# Nanobody design against a Spartobacteria Zn-dependent protease

The target is a Zn-dependent protease from unclassified Spartobacteria, possibly a single domain of it.

Target sequence: MKFDGDINAPFSHLLRLAEDELLDTLTALPAEICETLRSVPVILEEFPSPEALDDGIADDQLGVFEGGTTADSGIPQPPRIVLWLGNLWDMCEADEAAYREEVRVTLLHEFGHFLGWDEADLFDRGLE

Starting nanobody, numbered sequentially along the chain: QVQLVESGGGSVQPGGSLRLSCVVSGYTFNLYRVGWFRQVPGKGLEWVSGINVIYNIIYYADSVKGRFTISQDNAKNTVYLQMNSLKPEDTAMYYCAATKNIILSASTVDYWGKGTQVTVSS

A model of the two together, with the target as the first chain:
């Protein structure tokens, strides 16, 4: 098992850094927002699967939000977020601090879609 | 004092589905992660999936991505593993595992369940 059998494998390190950042990011939010966002599963993967590519995800995509938003008035599909950590790492030129920042920005951008935030809201929060 | 009780194992034909449950009881203060490992007889222990139960962050082994879904119901202190499109190679004893560490690996597990058998055969 790559993840379980080799804690020092490159993806295992990216996963540790990303989760540290996700925990820091979520705990820094106002409690009401944090509680709302904790209901959304965040799935951490290295690269888009062949199935995801067949569904239209770009091979260099950083993340995706799928499902209903808080602004939906109908019966929403269950929300979820996927982050592709290998793609995030590749854009950061092996800089761990830049990687953590991109994880933070990408996570909050996808949460913004869940919350129904428009471009001005995302910009005001530094999620561009 | 923490106890993990698995259920939901059984026999199913290839292509079938099973849902495993792991009920967490006892004093669980500061428990970070719950997940699933499996062991095929004659092979080592293999990590399957994990969830950070506080922030709902989810991980899968490559061998199960797209087929298995981990989830939680905090009101019932239960973590689930929905296993779809089962294959004979999924046959194993499945163990629920939990840790107070930020990393869930065989070496960081604080609490193990007793396991539930999953058998996939025609």
């Amino acid at each position: 098992m790559k993840f379980d059998g080799d804690i020092n494998a490159p993806f295992s390190h990216l996963l540790r850094l990303a989760e540290d950042e996700l925990l820091d990011t979520l705990t820094a939010l106002p409690a009401e927002i944090c509680e709302t966002l904790r209901s959304v599963p965040v799935i951490l993967e290295e690269f888009p699967s062949p199935e995801a590519l067949d569904d239209g995800i770009a091979d260099d995509q950083l993340g995706v939000f799928e499902g209903g938003t808080t602004a939906d008035s109908g019966i929403p599909q269950p929300p979820r977020i996927v982050l592709w950590l290998g793609n995030l790492w590749d854009m950061c030129e092996a800089d761990e601090a830049a990687y953590r920042e991109e994880v933070r920005v990408t996570l909050l951008h996808e949460f913004g879609h869940f919350l129904g935030w428009d471009e001005a809201d995302l910009f005001d929060r530094g999620l561009e | 004092q923490v106890q993990l009780v698995e259920s939901g194992g059984g026999s199913v034909q290839p292509g079938g589905s099973l849902r495993l449950s792991c009920v967490v009881s006892g004093y669980t203060f500061n428990l970070y992660r719950v997940g699933w490992f499996r062991q095929v007889p004659g092979k080592g222990l293999e990590w399957v999936s994990g969830i950070n139960v506080i922030y709902n962050i989810i991980y899968y082994a490559d061998s199960v991505k797209g087929r298995f879904t981990i989830s939680q119901d905090n009101a019932k202190n239960t973590v689930y593993l929905q296993m779809n499109s089962l294959k004979p190679e999924d046959t194993a004893m499945y163990y629920c595992a939990a840790t107070k560490n930020i990393i869930l690996s065989a070496s960081t597990v604080d609490y193990w369940g007793k396991g539930t058998q999953v058998t996939v055969s025609s």

All structures and outcomes here are a model's predictions, not laboratory measurements.

## CDR2 and the target's helices and strand

Step 1. Following Y59K, the predicted complex was less stable than with the template (the best design so far, here the starting nanobody). Y59 in CDR2 had rested against target L15, E19 and L44 and hydrogen-bonded to E19. With lysine, the model could not place the binder reliably. A possible charge pair with E19 apparently could not replace a broad ring against two leucines.

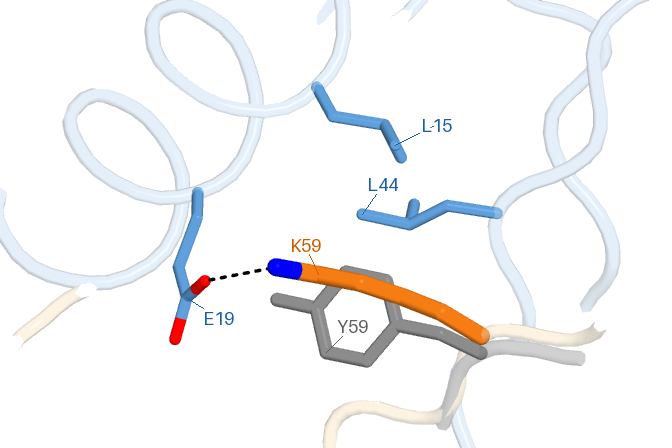
Y59K beside target L15, E19 and L44, with the old side chain in gray, the new one in orange and target residues in blue. Each close-up shows one of several predicted models, with close polar atoms joined by dashes; the text counts only contacts that most of the models share.

Step 2. After Y55F+N101D, the predicted affinity was higher, and this design became the template. F55 in CDR2 kept the tyrosine's contacts with target L23, L26, T27 and R38, a largely nonpolar patch suited to a plain ring. In CDR3, N101 had made no lasting contact, whereas D101 formed a salt bridge with target R16. Either edit, or both, could account for the gain.

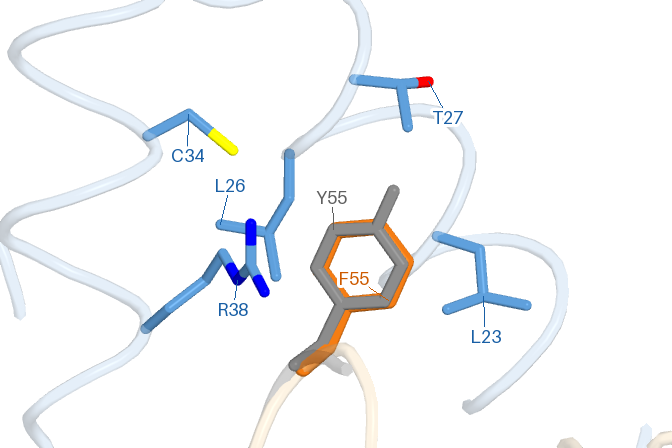
Y55F with target L23, L26, T27, C34 and R38.

Step 3. Swapped into the template, I58S severely impaired modelled binding. I58 in CDR2 had lain against target P41 and I43 while its backbone hydrogen-bonded to V42 and L44, pairing with the target's strand. Serine left no dependable pose, probably because a small polar side chain covers little of that surface and favors strand structure less.

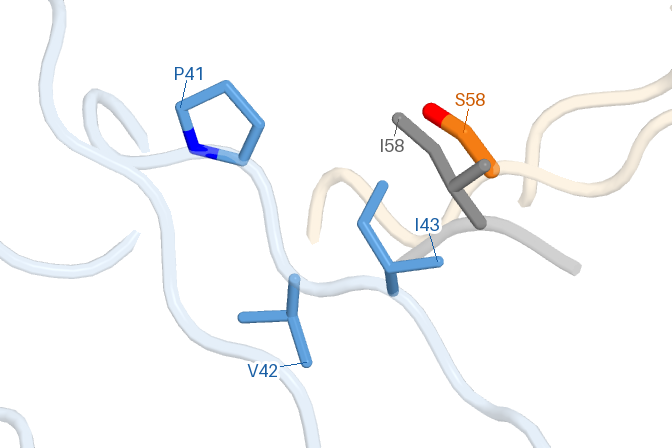
I58S with target P41, V42 and I43.

Step 4. Given I58F, the model expected greatly diminished binding and settled on no clear arrangement. Hydrophobicity alone was therefore not enough. The ring may be too bulky to sit over target P41 and I43 while the backbones stay paired.

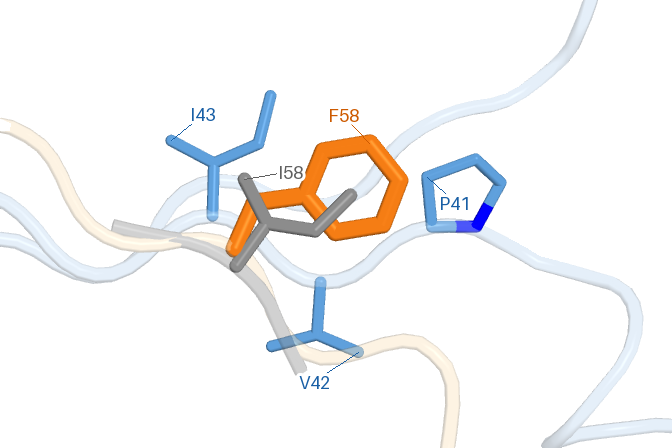
I58F with target P41, V42 and I43.

Step 5. Following Y59G+S105G, the computed complex was far less stable, with no trustworthy pose. The template's Y59 had contacted target L15 and L44, while S105 in CDR3 only grazed target D4. Glycine removes those side chains and loosens the backbone. Losing the ring is the likelier cause, in line with step 1, but the edits were not separated.

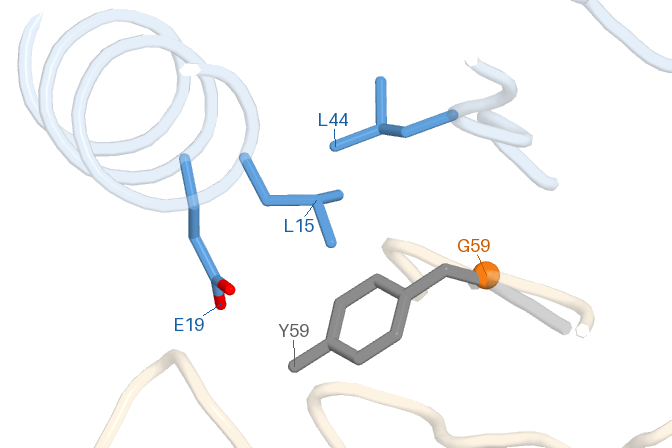
Y59G with target L15, E19 and L44.

Step 6. After I58Y+S105N, the predicted affinity was much lower, and the binder's placement was uncertain. Tyrosine brought another ring to the position facing target P41 and I43. Since phenylalanine alone had caused a similar loss, I58Y could well suffice to explain this one, leaving the effect of S105N near target D4 unknown.

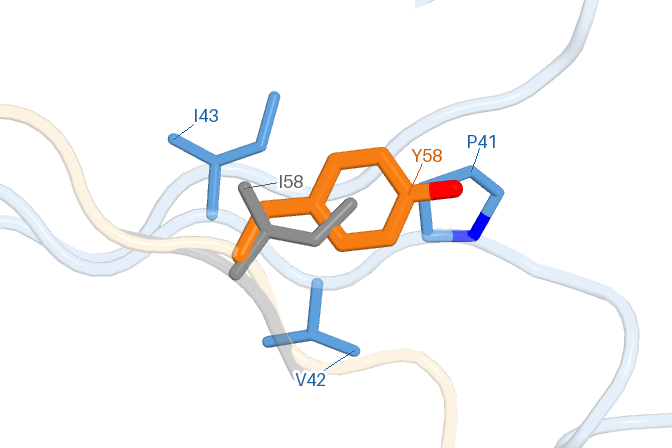
I58Y with target P41, V42 and I43.

Step 7. In the template, I58V sharply weakened predicted binding, again without a reliable pose. Valine keeps isoleucine's branching and strand preference and is just one carbon smaller. The old contacts hardly explain so large a loss, though it suggests that the fit against target P41 and I43 is exacting.

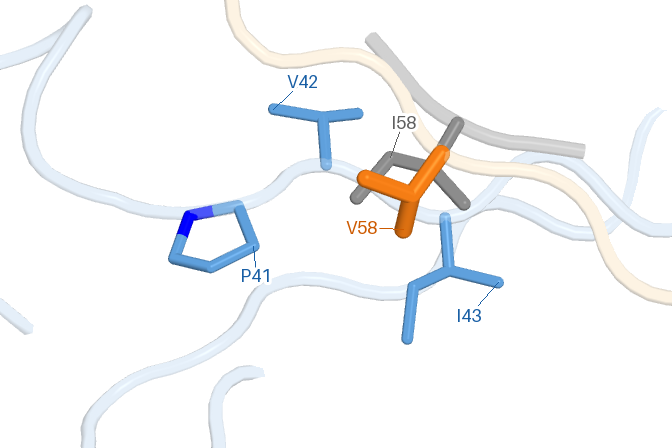
I58V with target P41, V42 and I43.

Step 8. Given N52D+I54L, both in CDR2, the model expected diminished binding. N52 had hydrogen-bonded to target E19, whereas D52 put a negative charge beside it. I54 had made a backbone hydrogen bond to target R38, which L54 only brushed. Binder I102 gained contact with E19, but repulsion, the lost bonds or both may have outweighed that.

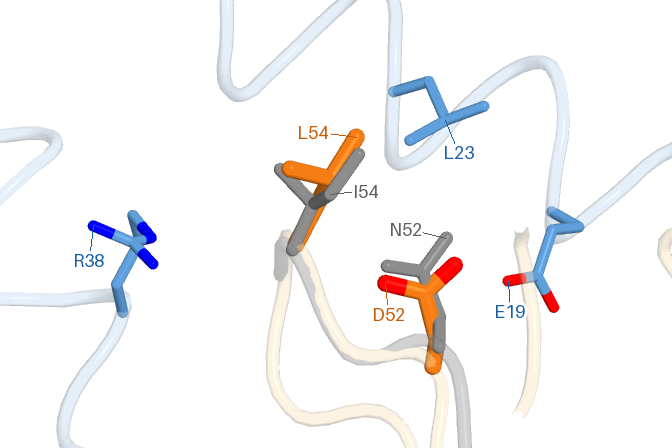
N52D+I54L with target E19, L23 and R38.

## The target's N-terminal loop

Step 9. Following S105A, the modelled complex was about as stable, and the template was kept. The pose shifted, and a glancing contact with target D4 gave way to an equally faint one with D6. The serine hydroxyl seemed to contribute little at this edge.

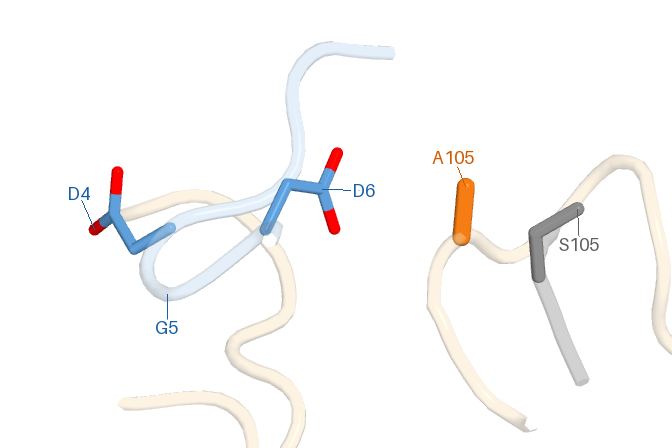
S105A with target D4, G5 and D6.

## Around target R38

Step 10. After N56H, the predicted affinity was far lower. N56 in CDR2 had hydrogen-bonded to the backbone of target R38, leaned on P41 and paired its own backbone with V42. Histidine yielded no convincing pose. Its larger ring probably could not reproduce the amide's geometry where the strand pairing begins.

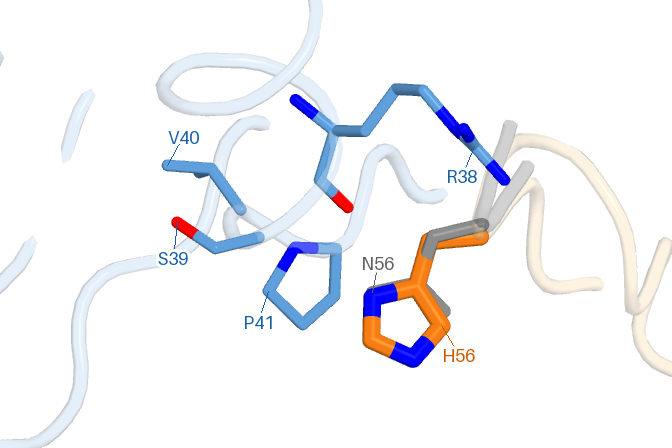
N56H with target R38, S39, V40 and P41.

Step 11. Introduced into the template, I54E boosted modelled binding and was carried forward. Isoleucine had reached target R38 through a backbone hydrogen bond, while glutamate formed a salt bridge with it. Binder Y59 also gained contact with target I7. A complementary charge likely makes better use of this arginine than a nonpolar side chain does.

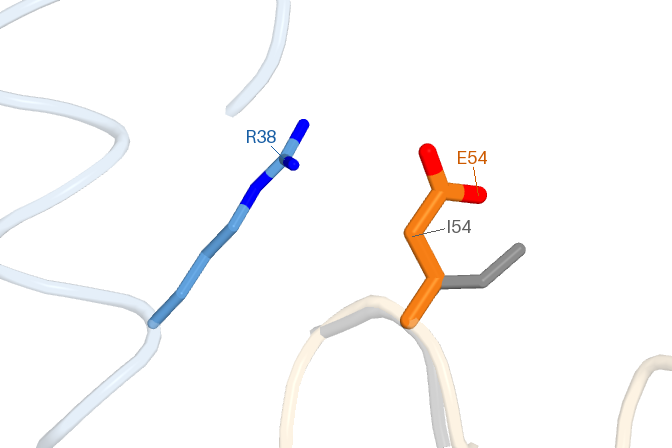
I54E with target R38.

## CDR1, CDR3 and the helix around target E19

Step 12. Given R33E, the model expected improved binding, and the template was updated. This CDR1 edit replaced a salt bridge to target E19 with a like charge close to it, so the local contact does not explain the gain. Elsewhere, binder F55 reached target C34, binder I103 met target E19, and binder A106 met target D6. Removing the long arginine may have let the surfaces settle together more closely.

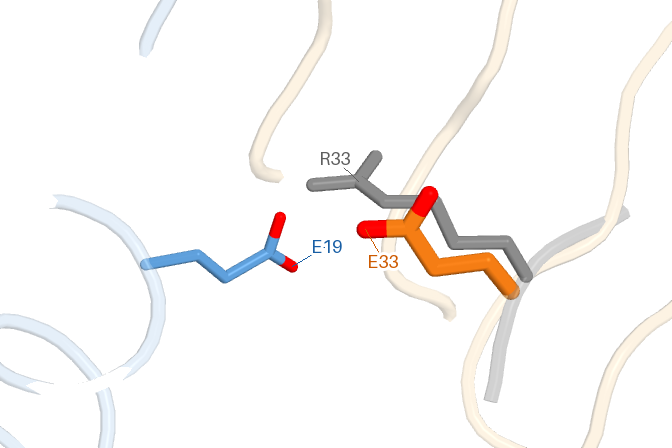
R33E with target E19.

Step 13. Following I102R, the predicted complex was less stable. I102 in CDR3 had lain along target R16, E19, D20 and L23, but arginine held no consistent contact despite the acids nearby. The salt bridge from binder D101 to target R16 disappeared, as did framework contacts from binder L45 to target M1 and binder W47 to target D6. Binder Y32 gained contact with target E19 and L23, evidently not enough to compensate. A long cation may be poorly suited to a site beside R16.

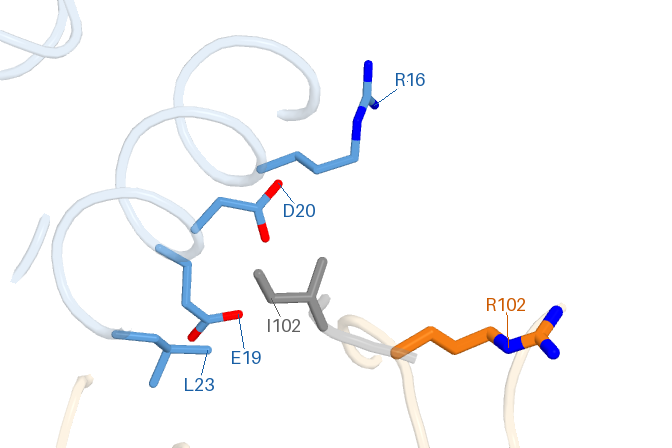
I102R with target R16, E19, D20 and L23.

Step 14. After E33D, the computed affinity was higher, giving a new template. The negative charge remained near target E19. Binder Y32 gained contact with target L23 and binder N52 with target E19, while binder I57 lost its contact with E19. From arginine to glutamate to aspartate, each shortening helped, suggesting that room mattered more here than charge pairing.

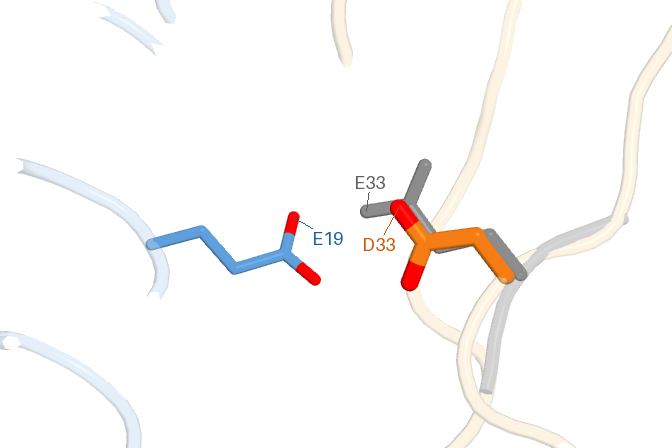
E33D with target E19.

## CDR3 and CDR2 against the target's loop and helix

Step 15. Placed in the template, A106I left predicted binding essentially unaltered and was not retained. Both side chains at this CDR3 position touched target F3 and D6, and the backbone hydrogen bond to D6 persisted. Framework W112 lost contact with target F3, so the extra bulk may simply have traded one contact for another.

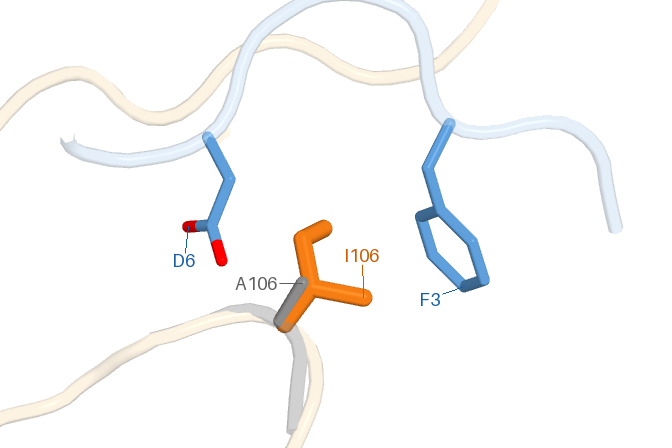
A106I with target F3 and D6.

Step 16. Given I102L, the model expected much the same binding, and isoleucine stayed. Leucine still lay against target R16, E19 and D20, although the backbone hydrogen bond to R16 was absent. Together with step 13, this suggests that medium-sized aliphatic bulk matters more than exact branching.

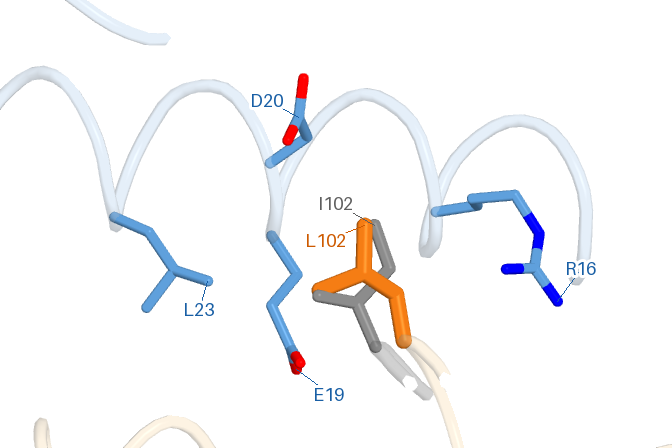
I102L with target R16, E19, D20 and L23.

Step 17. Following I57F, the modelled complex was about equally stable, so the template stood. I57 in CDR2 had touched target L22 and L44. Phenylalanine kept L22, lost L44 and reached target E19, L23, L26 and V42. The groove between helix and strand accommodated the ring, but wider contact brought no clear benefit.

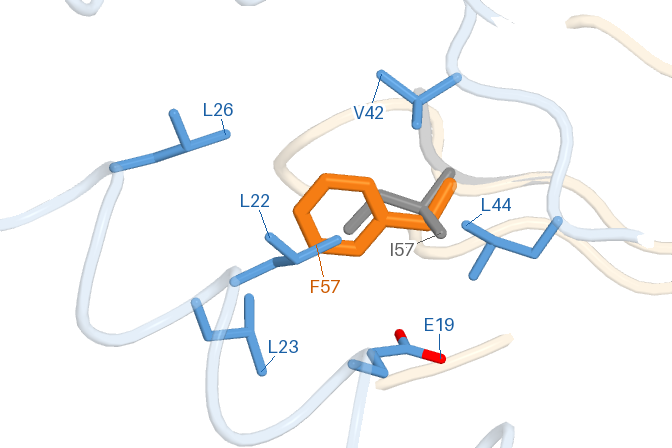
I57F with target E19, L22, L23, L26, V42 and L44.

## The whole interface

The best design was the template from step 14, differing from the start by R33D+I54E+Y55F+N101D. It was predicted to bind far better than the starting nanobody, with a confidently modelled interface.

Final sequence: QVQLVESGGGSVQPGGSLRLSCVVSGYTFNLYDVGWFRQVPGKGLEWVSGINVEFNIIYYADSVKGRFTISQDNAKNTVYLQMNSLKPEDTAMYYCAATKDIILSASTVDYWGKGTQVTVSS

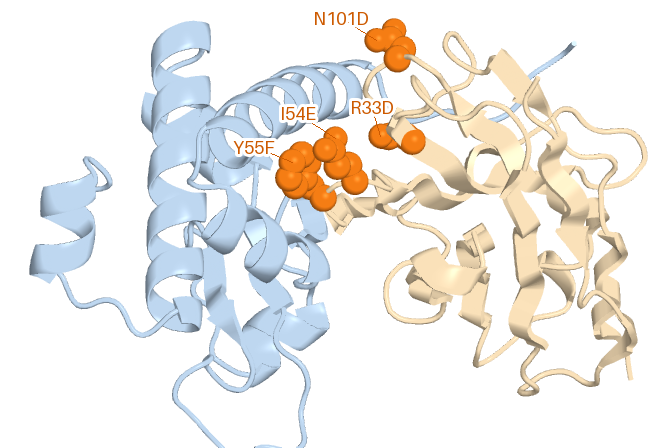
The final complex, with the target in pale blue, the binder in pale orange and side chains that differ from the start as orange spheres.

## What this target wants from a binder

Above all, the predictions favor an intact CDR2 pairing with the target's strand at V42 and L44. Binder position 56 needed its asparagine and position 58 its isoleucine, with even valine causing a large loss. They also favor Y59 against target L15 and I7, and F55 over the patch around target L23 and L26. Position 57 accepted either isoleucine or phenylalanine.

Acidic side chains are favored opposite the target's arginines: E54 for R38 and, on the evidence of a paired edit, D101 for R16. Near target E19, the model preferred the short D33 to a salt-bridging arginine, while the design retaining neutral N52 and I54 beat N52D+I54L. Binder position 102 suited isoleucine or leucine against the helix.

In the final model, framework L45 and W47 made backbone hydrogen bonds to the target's N-terminal loop, and binder F37, L45, A106 and W112 gathered around target F3. The framework positions were not varied, and S105A and A106I made little difference.

The predictions argue against resizing binder position 58, placing histidine at 56, removing the ring at 59, or adding a long positive side chain at 59 or 102 merely because target acids lie nearby.